# Editing a minibinder against a polymer-forming cytoskeletal protein

The target was a polymer-forming cytoskeletal protein from an Actinomycetes bacterium, possibly a single domain of it. The binding site lay near the start of its chain, on a group of β-strands and the adjoining loops.

Target sequence: MLLKKTPEIKGSKTITVIAEGVTVEGKINSPGITRIDGIVKGEIISDIELVIGKEGKVNATVQTKNVIVAGSFNGEMNATGEVEISSTGKFIGILTQKDALLTIVKGGLFKGESIISQSGTTPGTSSSMQTPKEKK

Starting binder, 68 residues: GPPPPYTTIDARIRFKGPDGRDYRRRARLVVILFDDDEPVVRLAGMPPEEARRFERAWAALLRERLRR

All structures and binding outcomes described here were computed, and none was measured.

In the starting model, the binder's first strand paired with the target through backbone hydrogen bonds to target Thr23, Glu25, Lys27 and Asn29. Binder Ile9 packed against target Ile28, and binder Phe15 and Trp58 against target Val22. In each round, a script edited the best binder so far, called the parent.

## Round 1: aspartate 10 to glutamine, arginine 42 to asparagine

The variant with aspartate 10 changed to glutamine and arginine 42 to asparagine was predicted to lose affinity, and the parent stayed. Binder Asp10 had paired its backbone with target Lys27, while binder Arg42, in the third strand, had no stable contact with the target. The variant could not be placed reliably, so the responsible edit was unclear.

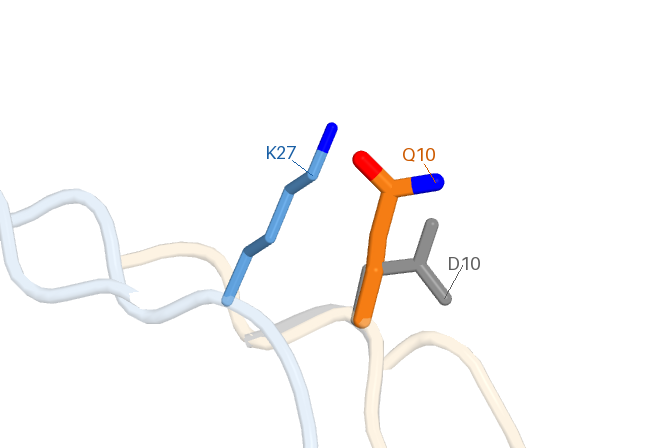
Aspartate 10 to glutamine beside target Lys27, with the old side chain gray, the new one orange and the target blue. Dashes in these pictures mark polar contacts in a single prediction; the text counts only contacts that most of the models share.

## Round 2: proline 5 to glycine, lysine 16 to arginine, leucine 62 to threonine

When proline 5 to glycine, lysine 16 to arginine and leucine 62 to threonine were modeled, the complex was stabilized, and all were carried forward. Binder Gly5, in the opening loop, kept its backbone hydrogen bond to target Thr14. Binder Arg16 still only grazed target Gly21, and Thr62, in the helix, still rested on target Val17.

The binder shifted, however, bringing its Leu33 against target Ile15 and Thr16, and its Trp58 against target Ile18. This added packing may explain the gain, though no single edit could be credited.

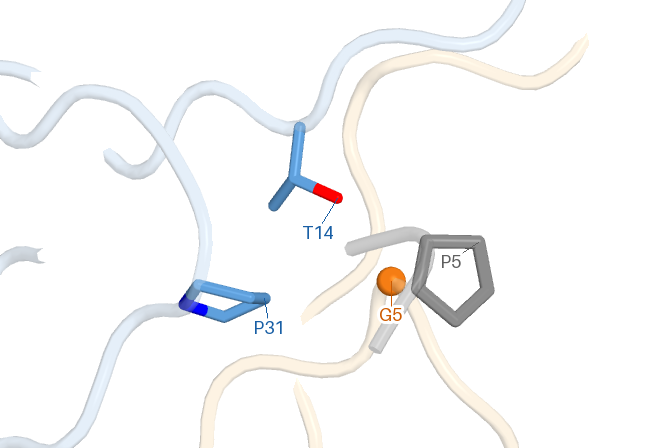
Proline 5 to glycine, with target Thr14 and Pro31.

## Round 3: glutamate 49 to alanine, arginine 65 to alanine

For this binder, glutamate 49 to alanine with arginine 65 to alanine helped predicted binding, and both were kept. Helix position 49 had no lasting target contact before or after. Binder Arg65 had packed on target Ala19, whereas Ala65 formed a backbone hydrogen bond to target Arg35. Removing a positive charge near that arginine may have helped, even though binder Leu33 lost its packing on target Thr16.

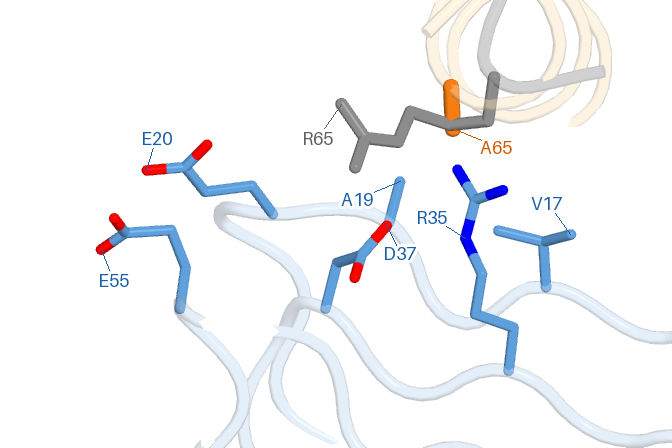
Arginine 65 to alanine, with target residues including Ala19, Glu20 and Arg35.

## Round 4: threonine 8 to glutamine

The threonine 8 to glutamine variant kept roughly the same predicted affinity and was not adopted. Either residue at this first-strand position paired with target Asn29 through the backbone, a bond that needs no particular side chain.

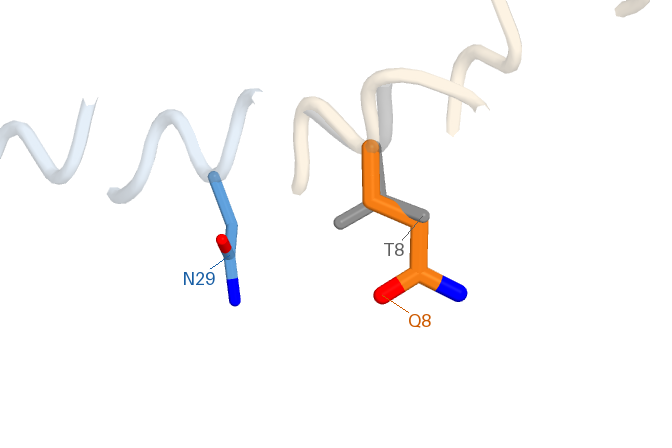
Threonine 8 to glutamine beside target Asn29.

## Round 5: glycine 5 to proline, tryptophan 58 to phenylalanine, leucine 61 to phenylalanine

When glycine 5 to proline, tryptophan 58 to phenylalanine and leucine 61 to phenylalanine were modeled, the complex was strongly destabilized, and the edits were dropped. In the parent, binder Gly5 lay lightly against target Thr14 and Pro31, Trp58 covered target Ile18 and Val22, and Leu61 brushed target Ala19 and Val22.

The variant had no dependable bound structure. Since the starting binder had accommodated Pro5, the helix edits were likelier causes: one shrank a ring on a hydrophobic patch, and the other added bulk beside it.

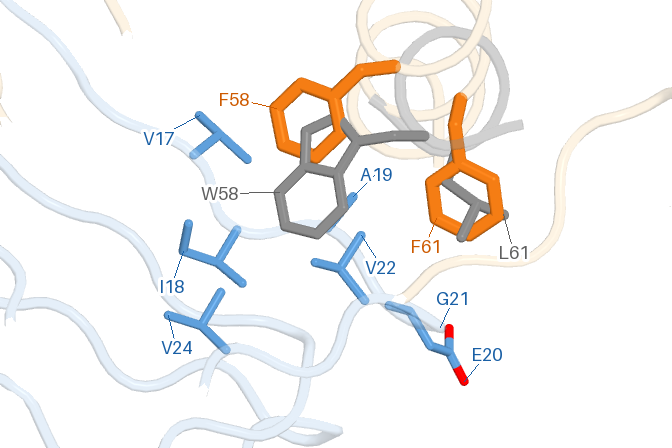
Tryptophan 58 and leucine 61, each to phenylalanine, near target Ile18, Ala19 and Val22.

## Round 6: threonine 8 to glutamine, isoleucine 32 to alanine

Threonine 8 to glutamine with isoleucine 32 to alanine helped predicted binding, and this variant became the parent. Binder Gln8 retained the backbone pairing with target Asn29 and had been neutral alone, which pointed to Ala32. Position 32, in the second strand, held no steady target contact as either residue, but neighboring binder Val31 now packed on target Thr16. The smaller side chain may have let that strand settle closer.

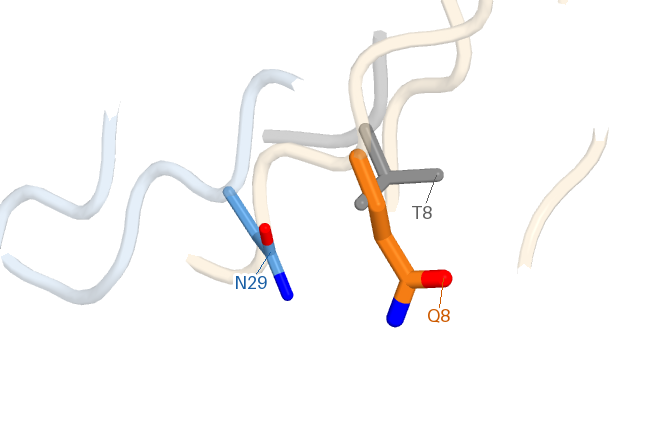
Threonine 8 to glutamine, with target Asn29.

## Round 7: threonine 7 to histidine, phenylalanine 15 to valine

The variant combining threonine 7 to histidine with phenylalanine 15 to valine lost much of its predicted affinity and was discarded. Binder Thr7 had both hydrogen-bonded to and packed against target Thr16 and Ser30, while binder Phe15 had covered target Val22. No convincing complex emerged. Histidine may have been too large for a site suited to a small hydroxyl-bearing residue, or valine too short to replace the ring.

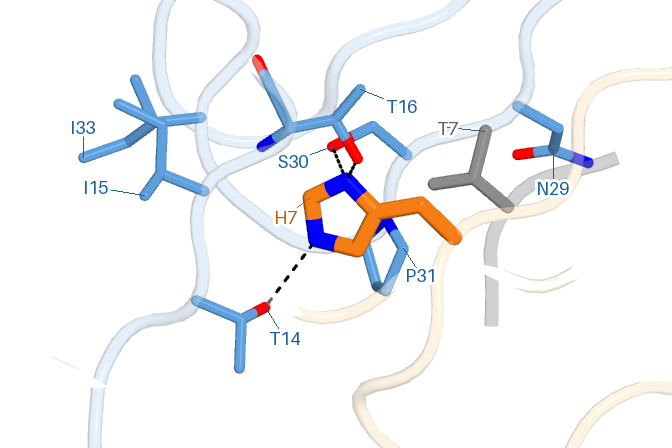
Threonine 7 to histidine, with target residues including Thr16 and Ser30.

## Round 8: methionine 46 to leucine

When methionine 46 to leucine was modeled, the complex was essentially unaffected, and the parent stayed. Neither side chain at this binder loop position engaged the target. Binder Leu33 lost its packing on target Ile15, at no evident cost.

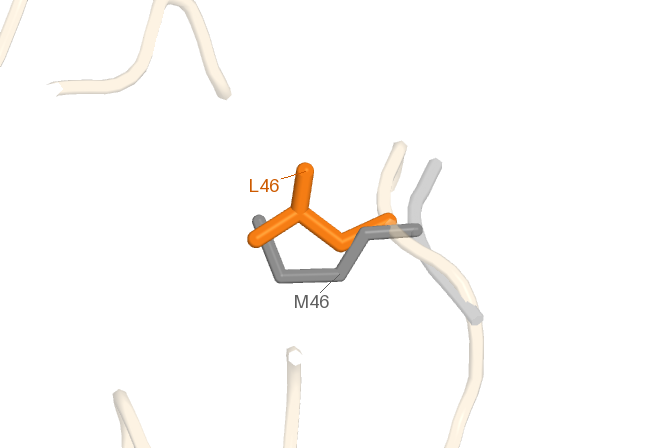
Methionine 46 to leucine, with no target residue close enough to draw.

## Round 9: leucine 43 to valine, alanine 44 to glutamine

For this binder, leucine 43 to valine with alanine 44 to glutamine helped predicted binding, and both were carried forward. These third-strand positions made no persistent target contact before or after, so the contacts did not explain the gain. Valine generally favors β-strands, making an effect on the binder's own fold one possibility.

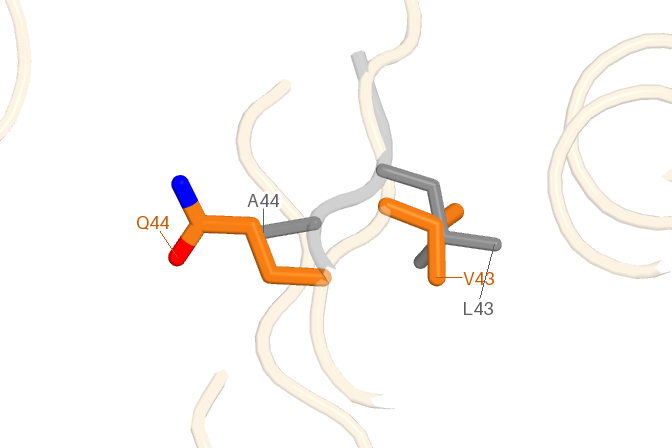
Leucine 43 to valine and alanine 44 to glutamine, with no target residue near enough to show.

## Round 10: glycine 5 to leucine, arginine 14 to tyrosine

The glycine 5 to leucine and arginine 14 to tyrosine variant kept about the same predicted affinity and was set aside. Binder Leu5, like glycine, only skimmed target Thr14 and Pro31. Binder Tyr14 preserved the backbone pairing with target Thr23 and added packing on target Thr23 and Glu25, while binder Thr62 regained contact with target Val17. The extra contact brought no net benefit.

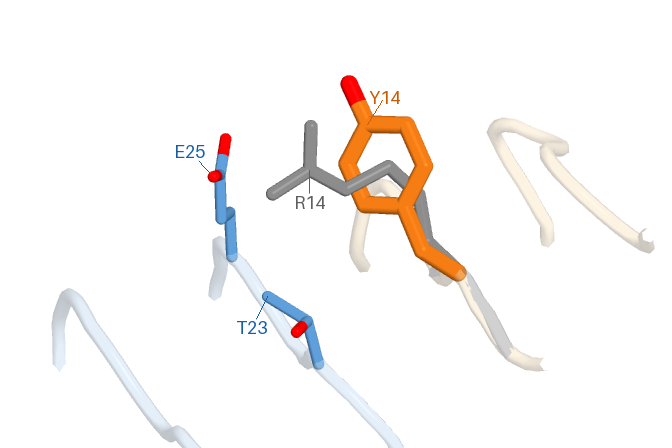
Arginine 14 to tyrosine, with target Thr23 and Glu25.

## Round 11: aspartate 10 to glutamine, phenylalanine 15 to tyrosine

When aspartate 10 to glutamine and phenylalanine 15 to tyrosine were modeled, the complex was greatly destabilized, and neither was kept. Binder Gln10 still paired with the backbone of target Lys27, but Tyr15 only grazed target Gly21 and Val22, where phenylalanine had packed on Val22. New contacts of binder Phe34 with target Ser12, and of binder Thr62 with target Val17, did not compensate.

Tyrosine's hydroxyl may have suited the hydrophobic patch poorly. Yet Gln10 had also featured in the first round's loss, so removing a negative charge near target Lys27 could have mattered too.

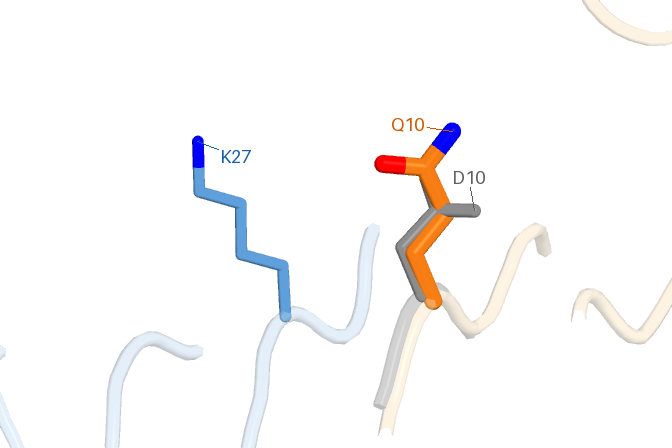
Aspartate 10 to glutamine, with target Lys27.

## Round 12: isoleucine 9 to histidine, arginine 16 to proline, phenylalanine 34 to threonine

Isoleucine 9 to histidine, arginine 16 to proline and phenylalanine 34 to threonine together severely hindered predicted binding, and the parent stayed. Binder Ile9 had packed on target Ile28, Arg16 had brushed target Gly21, and Phe34 had rested on target Thr14. The variant's position was too uncertain to read contacts from. Histidine put a polar ring at a hydrophobic contact, and proline removed a backbone hydrogen-bond donor from the pairing strand; either could have been costly.

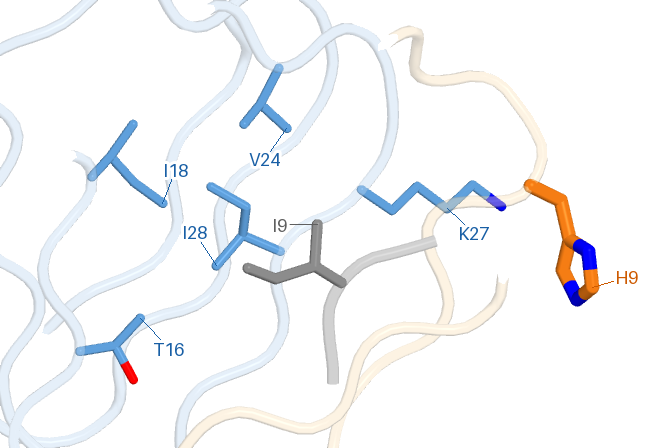
Isoleucine 9 to histidine, laid onto the parent's pose, near target residues including Ile18, Val24 and Ile28.

## Round 13: leucine 61 to phenylalanine, arginine 68 to phenylalanine

The variant with leucine 61 and arginine 68 each changed to phenylalanine lost a great deal of predicted affinity and was dropped. Binder Phe61 packed on target Ala19, which leucine had touched only lightly, along with Val22. At the binder's end, Phe68 gave up arginine's salt bridge to target Glu20 and found no replacement. Phe61 had now appeared in two large losses, suggesting crowding, although the missing salt bridge remained another explanation.

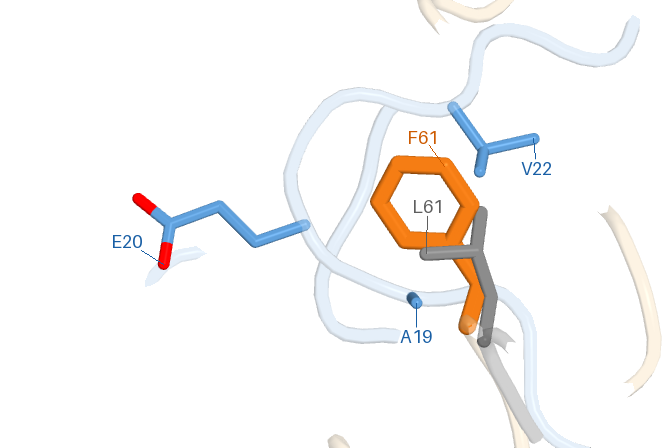
Leucine 61 to phenylalanine, with target Ala19, Glu20 and Val22.

## Round 14: arginine 12 to leucine, arginine 68 to proline

When arginine 12 to leucine and arginine 68 to proline were modeled, the complex was largely unaffected, and the parent was retained. Binder Leu12 kept the backbone pairing with target Glu25 but lost the salt bridge to it, and Pro68 lost the bridge to target Glu20. Both charge pairs therefore seemed dispensable, which cast more suspicion on Phe61 in the previous round.

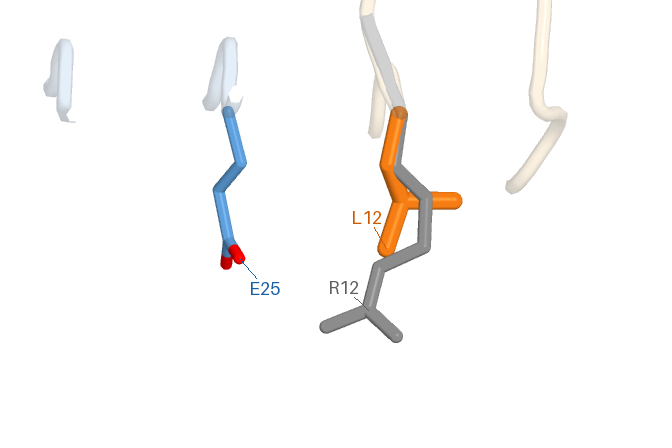
Arginine 12 to leucine beside target Glu25.

## Round 15: phenylalanine 34 to aspartate

For this binder, phenylalanine 34 to aspartate helped predicted binding and was carried forward. Binder Phe34, in the second strand, had packed on target Thr14, whereas Asp34 made only slight contact with target Lys13. A negative charge near that lysine may have suited this polar spot better than a hydrophobic ring, although Asp34 formed no salt bridge itself.

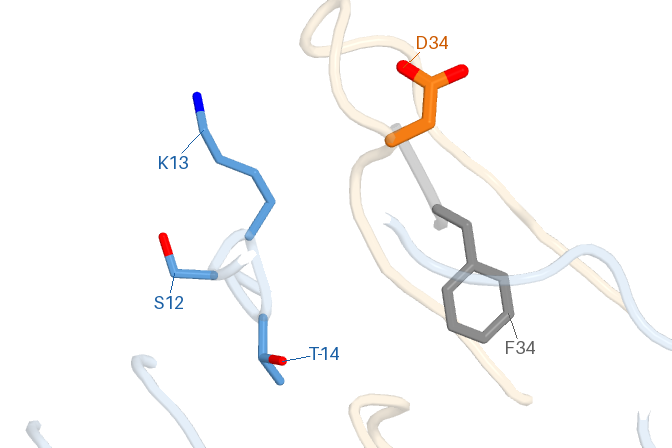
Phenylalanine 34 to aspartate, with target Ser12, Lys13 and Thr14.

## Round 16: tyrosine 6 to phenylalanine, arginine 21 to lysine

The tyrosine 6 to phenylalanine and arginine 21 to lysine variant roughly kept its predicted affinity and was not adopted. Binder Tyr6, in the opening loop, had packed on target Thr6 and Ile9 and hydrogen-bonded to the backbone of target Pro7. Phe6 lost that bond but packed on target Ile9 and Gly11, so the ring apparently sufficed. Binder position 21 had no steady target contact either way.

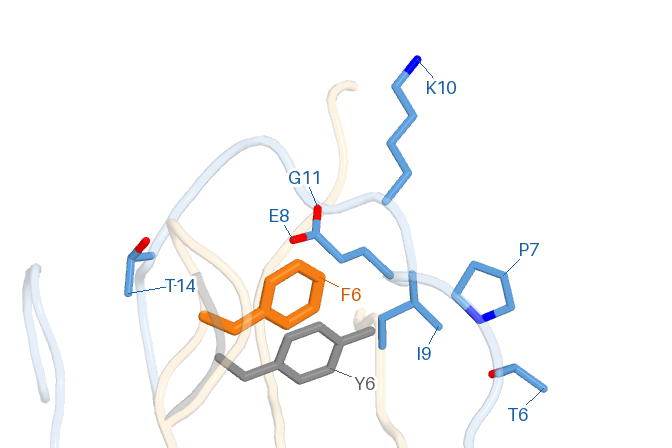
Tyrosine 6 to phenylalanine, with target residues including Thr6, Pro7, Ile9 and Gly11.

## Round 17: tyrosine 6 to phenylalanine, leucine 33 to isoleucine

When tyrosine 6 to phenylalanine and leucine 33 to isoleucine were modeled, the complex was little changed, and the parent stayed. Binder Phe6 again lost the hydrogen bond while keeping its packing on target Ile9. Binder Ile33 packed on target Ile15, where leucine had only skirted target Ile9, Lys13 and Ile15. Both conservative replacements appeared tolerable.

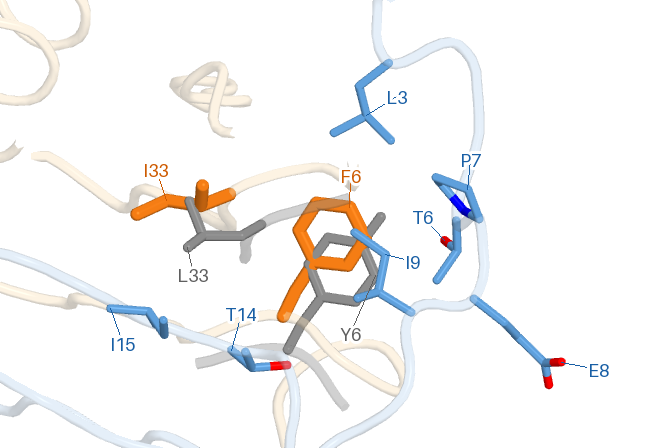
Tyrosine 6 to phenylalanine and leucine 33 to isoleucine, near target Pro7, Ile9 and Ile15.

## Round 18: leucine 61 to tyrosine

Leucine 61 to tyrosine greatly hindered predicted binding and was rejected. Binder Tyr61 packed on target Ala19, replacing leucine's light touch on Ala19 and Val22. Made alone, this edit tied the loss to position 61. Together with both Phe61 variants, it suggested that an aromatic ring was too bulky there, despite the closer contact.

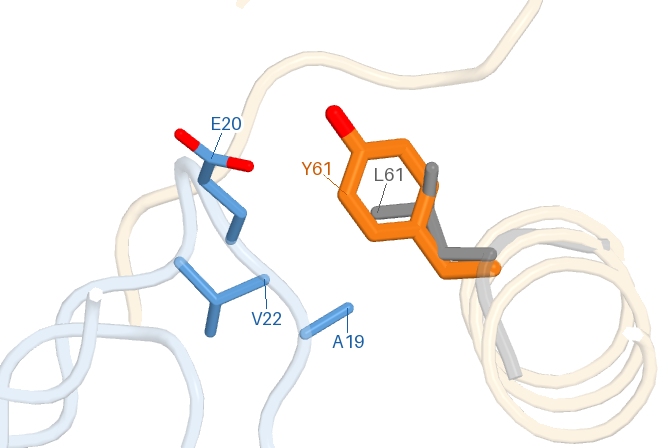
Leucine 61 to tyrosine, with target Ala19, Glu20 and Val22.

## The final binder

The best design came from round 15 and was predicted to bind far better than the starting one, with a confidently modeled interface. It carried Gly5, Gln8, Arg16, Ala32, Asp34, Val43, Gln44, Ala49, Thr62 and Ala65.

Final sequence: GPPPGYTQIDARIRFRGPDGRDYRRRARLVVALDDDDEPVVRVQGMPPAEARRFERAWAALTREALRR

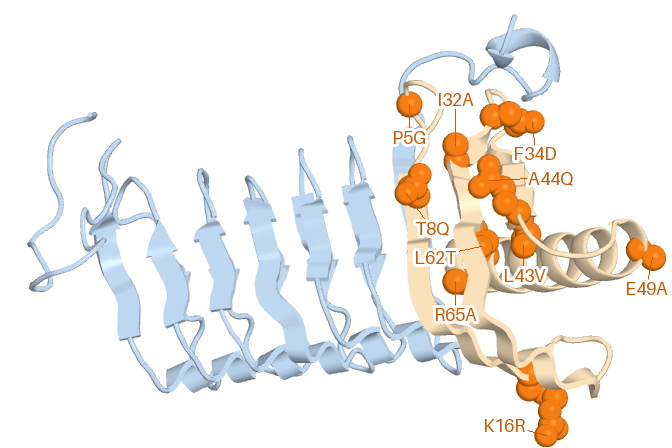
The final complex, with the target pale blue, the binder pale orange and side chains that differ from the start as orange spheres.

## What this target wants from a binder

The predictions favored a binder strand whose positions 8, 10, 12 and 14 paired with the backbone of target Asn29, Lys27, Glu25 and Thr23. Side chains could vary at 8, 12 and 14, but aspartate remained the safer choice at 10.

Around that pairing, they favored a small hydroxyl-bearing residue at binder position 7 against target Thr16 and Ser30, a branched hydrophobe at 9 against target Ile28, and phenylalanine at 15 with tryptophan at 58 over the patch around target Val22. These preferences were inferred from combined edits. An aromatic ring at binder position 6 and alanine at 32 both packed on target Ile9 in the final model, while aspartate was preferred to phenylalanine at 34, near target Lys13.

The predictions argued most clearly against an aromatic residue at binder position 61, and more tentatively against histidine at 7 or 9, valine or tyrosine at 15, and proline within the pairing strand. Salt bridges to target Glu20 and Glu25 appeared optional.